How can a nanobody grip a helical surface where small nonpolar patches lie among charged and polar side chains? It has to gain enough from burying the patches to pay for any water it strips from their neighbors. The target that poses this problem is a bacterial transcriptional regulator of the TetR family.

Target: MARRRFATEGFTETTIRSIATDAAVDPSQVMQFFGSKEALFAAVMSIPPTVIALFDTAFEGPDEHLGERVVRAYLQAWEGSPEESEPLMAMLRGAIVNNNASTQLADFIQSRLVGGSKDRIGDDSESALRAGLASAMLVGLVTSRRIIGVPLLAEADSETLIRLVGPAIQKVLVPGTANRAS

Starting nanobody: QVQLVESGGGLVQAGGSLRLSCAASGNINSIKAAGWYRQTPGSQRELVATIKLKRKDAAGNTNYVDSVKGRFTISGDNAKNTVYLQMSSLKPEDTAVYYCNLLIRLGSTDDVRLYWGQGTQVTVSS

Here is the predicted structure of the unmutated complex.
Amino acid sequence: MARRRFATEGFTETTIRSIATDAAVDPSQVMQFFGSKEALFAAVMSIPPTVIALFDTAFEGPDEHLGERVVRAYLQAWEGSPEESEPLMAMLRGAIVNNNASTQLADFIQSRLVGGSKDRIGDDSESALRAGLASAMLVGLVTSRRIIGVPLLAEADSETLIRLVGPAIQKVLVPGTANRAS
Amino acid sequence: QVQLVESGGGLVQAGGSLRLSCAASGNINSIKAAGWYRQTPGSQRELVATIKLKRKDAAGNTNYVDSVKGRFTISGDNAKNTVYLQMSSLKPEDTAVYYCNLLIRLGSTDDVRLYWGQGTQVTVSS
């Protein structure tokens, strides 16, 4: 319940009592385990190791389809089941007003995208930048769909998005790919 | 279609042991990672243990929540498409519905997907 409230309402609007009420437990039990609203937020923002493995595994395989695999992994992680998506959404919504959330999200993006590109093409300063740009584009997509809620974007099915956005991400991630594939 | 079947739950006395299994069936190439979660009524699912399966049959990296370290062991067997949670020295606080979460590479594609089991009840009486 806490993770869902942070993911949908943000840090400022969520109280320990509202979390405890949603979870049908005493507020004292929530405080006993976590100590503060900030500690509770940090604990629920832990990215599941299986989600981390999803990104790592998306970078396996040939470069020819890397863009589509990365878009698919992003959509599943950010928009999938609550256990997958709520920590990420809470960090995204919280990053504006909470330094812990901003730092966690920045560290997640940095380590996944840099680590992934390193495995494919070695340690190259531009490859890290390419990964960062791809991440920025995909965070923008998720923000428009799930936070702002632009109806056309929010209602588009994931396979359509992968088909349309995948080639753009591919071009950013893999230098020298000629690219007016249509 | 991929299906997950959890088994091995039930009622056990404090101090006892149970072994949970999560078997995947369908068009599966391999299990890449797995987690066990638990949930009591009114709470969110809590991570208990995770494993990464970097190679078929290889012991992967494991992680445990502090409350179960030394008592629970997660393992996997890609030959059987199954992940296990061995639970020992069980306490009443371990009472929950336990769920497996598997990252599976599908058999005929490069796709990888996360799947959840339907849950199995573990009850530890004092």

Nanobody residues are numbered sequentially, not by an antibody scheme. Every structure is computed, and every effect reflects how a model rates the predicted interface, with nothing measured. Each mutant is made from the best design so far, the incumbent, and compared with it.

## Mutant 1

Problem: Binder K56, in CDR2, has no stable contact, while L114, in CDR3, rests against target T50 and E84. What follows from K56→D with L114→S?

Solution: The mutant ranks far lower and cannot be placed reliably on the target. Lost leucine packing is a plausible cause, though the charge reversal may contribute.

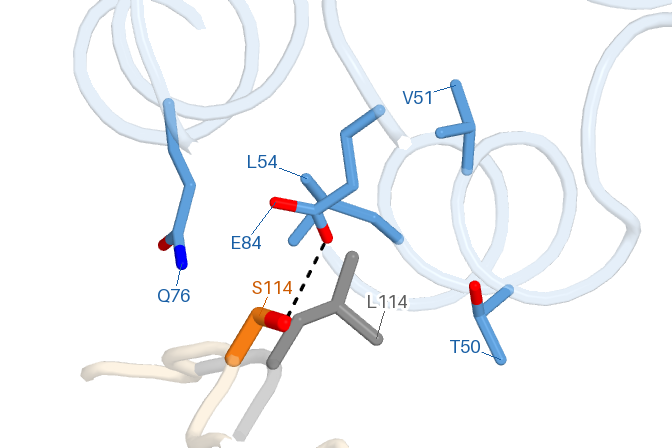
L114→S near target T50, L54 and E84, with the old side chain gray, the new one orange and target residues blue. Each close-up shows one of several predicted models, with close polar atoms joined by dashes; the description keeps to bonds found in a majority of the models.

## Mutant 2

Problem: In the binder's CDR1, K32 grazes target T57, and in CDR3, L103 lies against target A53 and L54. How do K32→H and L103→M fare together?

Solution: They are predicted to be very damaging, and no dependable pose emerges. Flexible methionine may fit the patch poorly, but its effect cannot be separated from the histidine's.

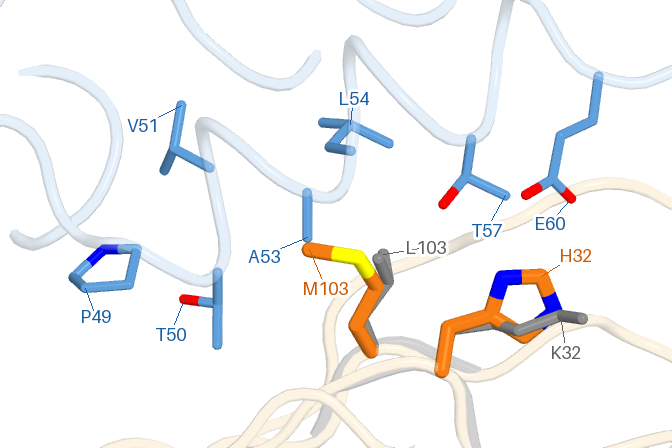
L103→M and K32→H, overlaid on the earlier pose, near target A53, L54 and T57.

## Mutant 3

Problem: Binder R105, in CDR3, only brushes target T57 and E60. Does R105→H matter?

Solution: It is predicted to destabilize the complex greatly, so the starting design stays. H105 finds no lasting partner, and the loss of such faint contacts does not explain so large an effect.

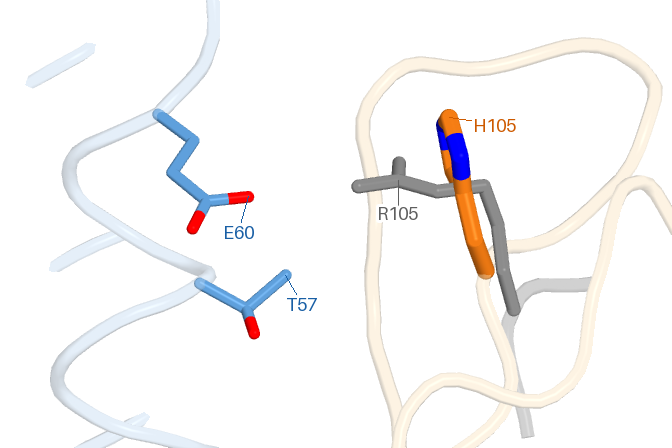
R105→H beside target T57 and E60.

## Mutant 4

Problem: Binder L103 covers target A53 and L54. What happens when L103→I moves the side chain's branch closer to the backbone?

Solution: The mutant ranks higher and becomes the incumbent. I103 keeps both contacts and adds target T57, suggesting that its shape suits this helix better. Elsewhere, binder D110 gains a salt bridge to target R69 and binder Q44 a hydrogen bond to target R3, while some packing against target P49 and R72 is lost.

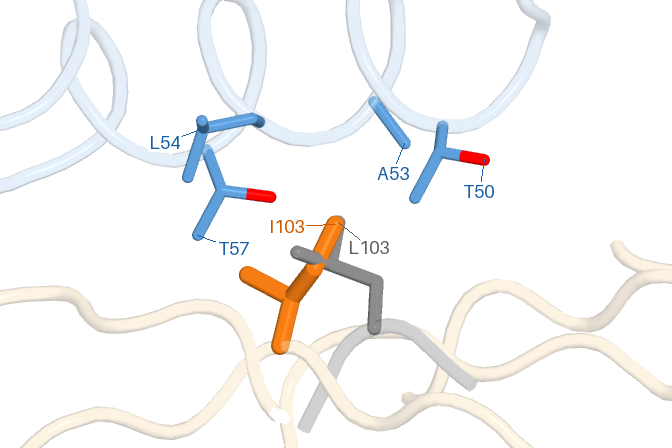
L103→I against target A53, L54 and T57.

## Mutant 5

Problem: Binder D111, in CDR3, forms a salt bridge with target R72. What does the charge reversal D111→K do?

Solution: It is predicted to be roughly neutral, and the incumbent stays. K111 puts a like charge near R72 but also packs against it, and binder N101 picks up target T50. The new packing may offset the lost salt bridge and other lost contacts.

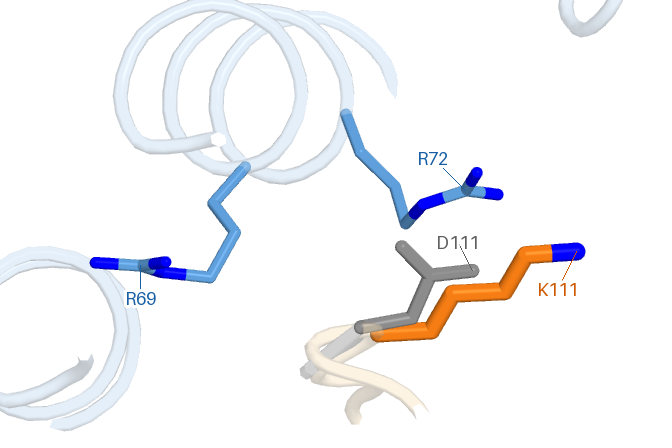
D111→K beside target R69 and R72.

## Mutant 6

Problem: Binder V112, in CDR3, touches target T57, and its backbone hydrogen-bonds to target Q76. What comes of V112→S?

Solution: The change is predicted to be highly deleterious, leaving the binder's position uncertain. Serine could make the same backbone bond, so the likelier loss is valine's nonpolar bulk or its preference for an extended backbone.

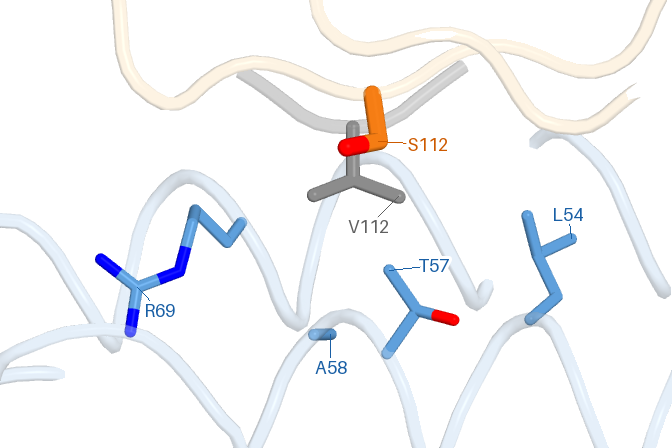
V112→S near target L54, T57 and A58.

## Mutant 7

Problem: Binder K52, in CDR2, pairs with target E60. Binder L114 now contacts target L54 and E84, with a backbone hydrogen bond to Q76. Where do K52→R and L114→F leave the design?

Solution: It ranks lower, and neither change is kept. R52 switches its salt bridge to target D56. F114 retains leucine's contacts and adds target T50 and V51, while binder Q44 loses its bond to target R3. Touching more need not mean fitting better: either larger side chain might shift the binder unfavorably.

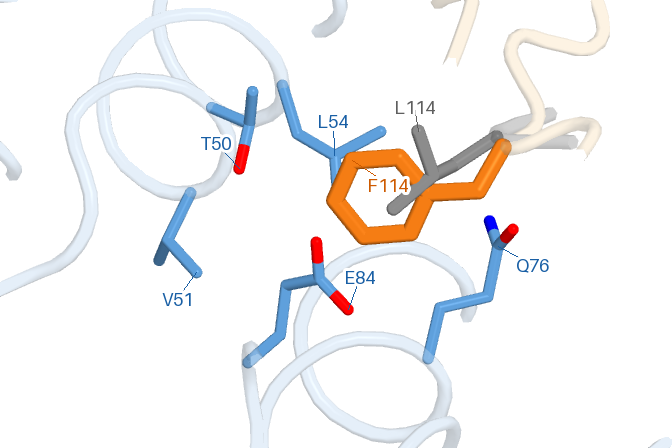
L114→F among target T50, V51, L54 and E84.

## Mutant 8

Problem: Binder K52 bridges to target E60, and binder I103 sits on target A53, L54 and T57. What if K52→R comes with I103→D?

Solution: The pair is predicted to be very harmful, with no reliable placement. Burying a carboxylate on a largely nonpolar patch is probably costly, although R52 may share the blame.

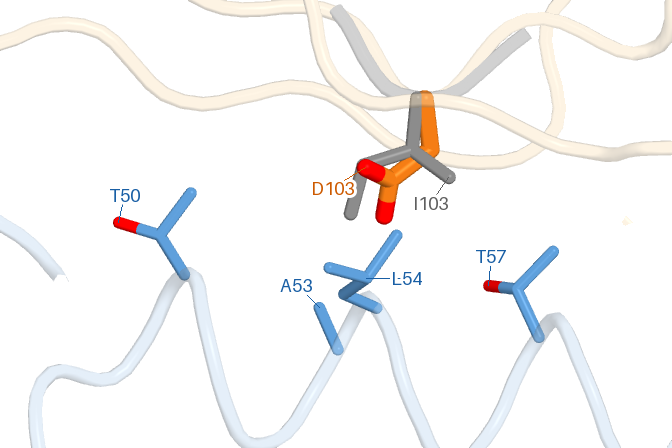
I103→D, overlaid on the earlier pose, facing target A53, L54 and T57.

## Mutant 9

Problem: Binder L114 lies against target L54 and E84, one nonpolar and one acidic. How does L114→H fare alone?

Solution: This mutant ranks far lower, and its pose is unresolved. A flat, polar ring probably substitutes poorly for leucine against L54, even with an acid nearby.

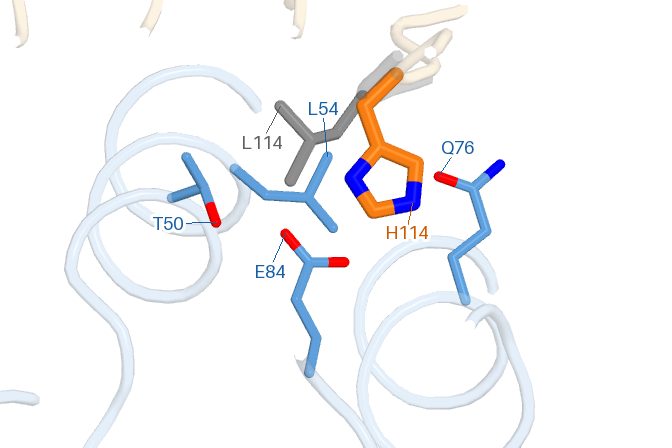
L114→H near target L54, Q76 and E84.

## Mutant 10

Problem: Binder R113, in CDR3, leans on target R72 despite their like charges and forms a salt bridge with target E159. What is the effect of R113→P?

Solution: Severe destabilization of the complex is predicted, with no trustworthy pose. Proline cannot reach as arginine does, and its ring may distort the backbone between binder V112 and L114, both hydrogen-bonded to target Q76.

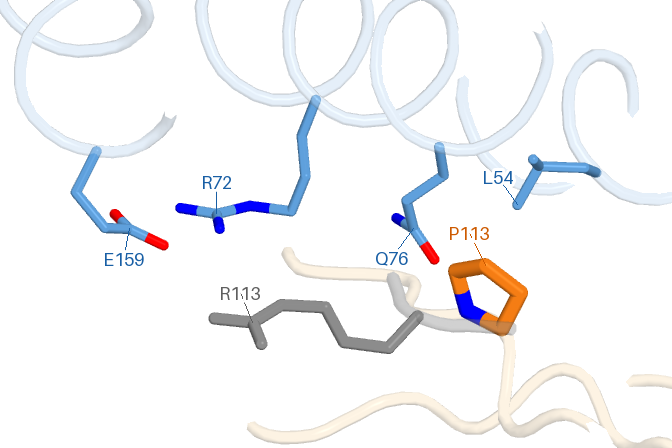
R113→P, overlaid on the earlier pose, near target R72, Q76 and E159.

## Mutant 11

Problem: Binder D111 still pairs with target R72. What does the nonpolar replacement D111→L bring?

Solution: It is predicted to be strongly damaging. L111 packs against R72 without a salt bridge, binder Q44 loses its bond to target R3, and binder D110 stops packing against target R69. Since lysine is tolerated, the missing salt bridge is not explanation enough. This position may instead need a side chain that is comfortable in water.

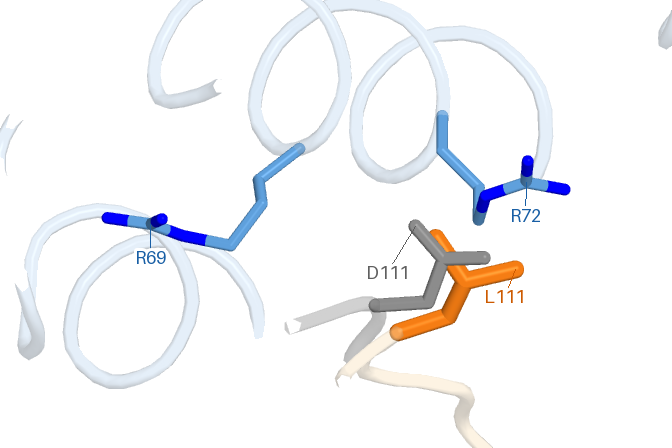
D111→L beside target R69 and R72.

## Mutant 12

Problem: Binder I103 contacts target A53, L54 and T57, and binder L114 contacts target L54 and E84. How do I103→V and L114→R affect the complex?

Solution: The mutant ranks far below the incumbent and has no convincing pose. Valine offers less packing surface, and arginine brings a charge beside nonpolar L54. Either or both could be responsible.

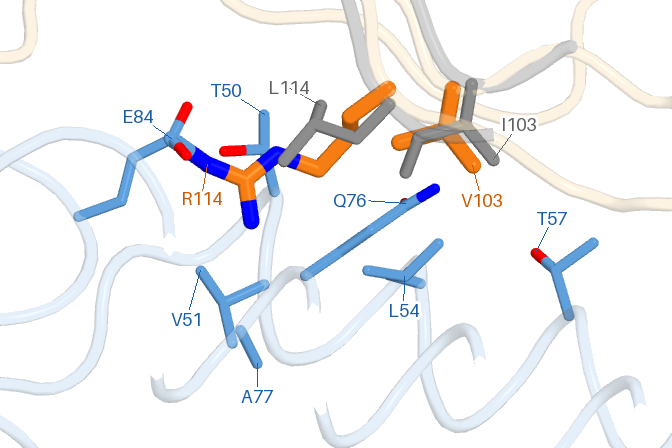
L114→R and I103→V around target L54, T57 and E84.

## Mutant 13

Problem: Binder R105 now sits near target R69. Binder R113 lies against target R72 and bridges to E159. What results from R105→G with R113→F?

Solution: The pair is predicted to be advantageous, giving a new incumbent. G105 makes no stable contact, and F113 packs against R72 without the bridge to E159. Binder N101 and D111 gain packing against target T50 and R72 respectively, while binder D110 loses target R69. Removing positive charges near target arginines plausibly eases repulsion, and an aromatic ring can pair well with a guanidinium group, but neither change can be credited alone.

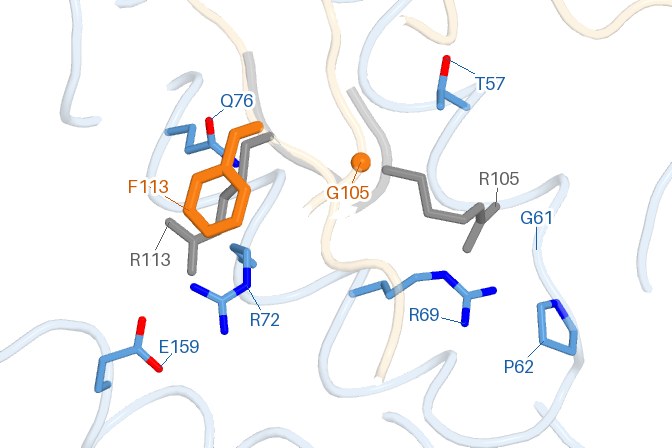
R113→F and R105→G near target R69, R72 and E159.

## Mutant 14

Problem: Binder I103 still spans target A53, L54 and T57. With G105 and F113 in place, what does the reversion I103→L do?

Solution: It is predicted to be severely deleterious, and the binder's placement becomes uncertain. Isoleucine outranks its isomer in both backgrounds, which suggests that shape matters here beyond hydrophobicity.

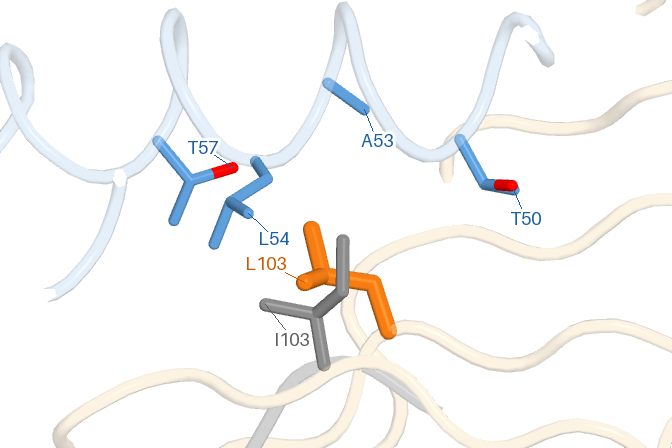
I103→L against target A53, L54 and T57.

## Mutant 15

Problem: In this incumbent, binder L114 touches target T50, L54 and E84, with its backbone bonded to Q76. What does L114→S do by itself?

Solution: The mutant ranks far lower, so leucine stays. S114 keeps L54 and the backbone bond, and it hydrogen-bonds to E84. However, it no longer packs against T50 or E84, and binder I103 loses target A53. The new hydrogen bond apparently cannot repay the lost packing.

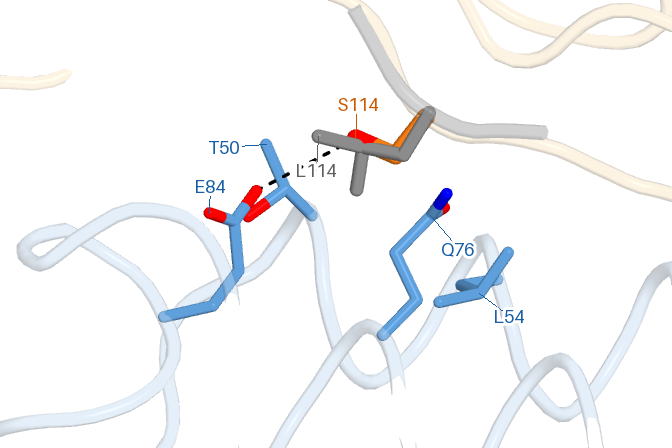
L114→S among target T50, L54, Q76 and E84.

## What the target wants

The best design is mutant 13, which carries L103→I, R105→G and R113→F and ranks far higher than the start.

Final nanobody: QVQLVESGGGLVQAGGSLRLSCAASGNINSIKAAGWYRQTPGSQRELVATIKLKRKDAAGNTNYVDSVKGRFTISGDNAKNTVYLQMSSLKPEDTAVYYCNLIIGLGSTDDVFLYWGQGTQVTVSS

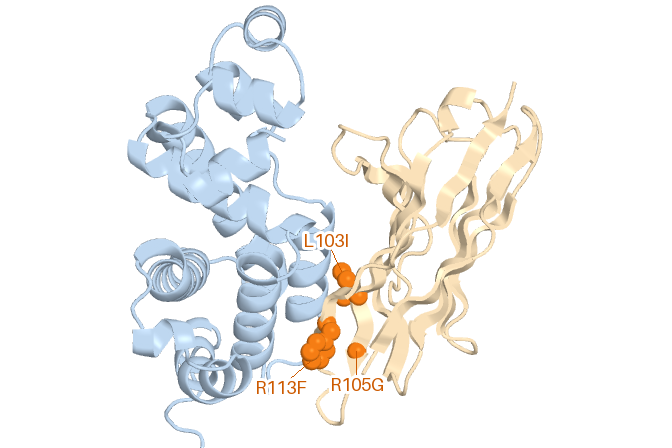
The final complex, with the target pale blue, the binder pale orange and side chains that differ from the start as orange spheres.

The predictions favor an interface carried by aliphatic side chains in CDR3. Binder I103 covers target A53, L54 and T57, binder V112 meets target T57, and binder L114 lies against target T50, L54 and E84. The backbones of V112 and L114 both hydrogen-bond to target Q76. Framework residues, left unchanged here, extend the modelled interface: binder Y37 and W116 touch target T50, and binder R45 pairs with target E83.

Near target R69 and R72, the predictions favor a charged side chain of either sign over leucine at binder position 111. They also favor G105 and F113, taken together, over two arginines.

They disfavor serine at binder position 112, proline at 113, serine or histidine at 114, and even leucine at 103. Methionine, aspartate or valine at 103 and phenylalanine or arginine at 114 rank lower too, but only appear alongside other changes, so those warnings are less certain. Histidine at 105 is also disfavored, for reasons the contacts do not reveal.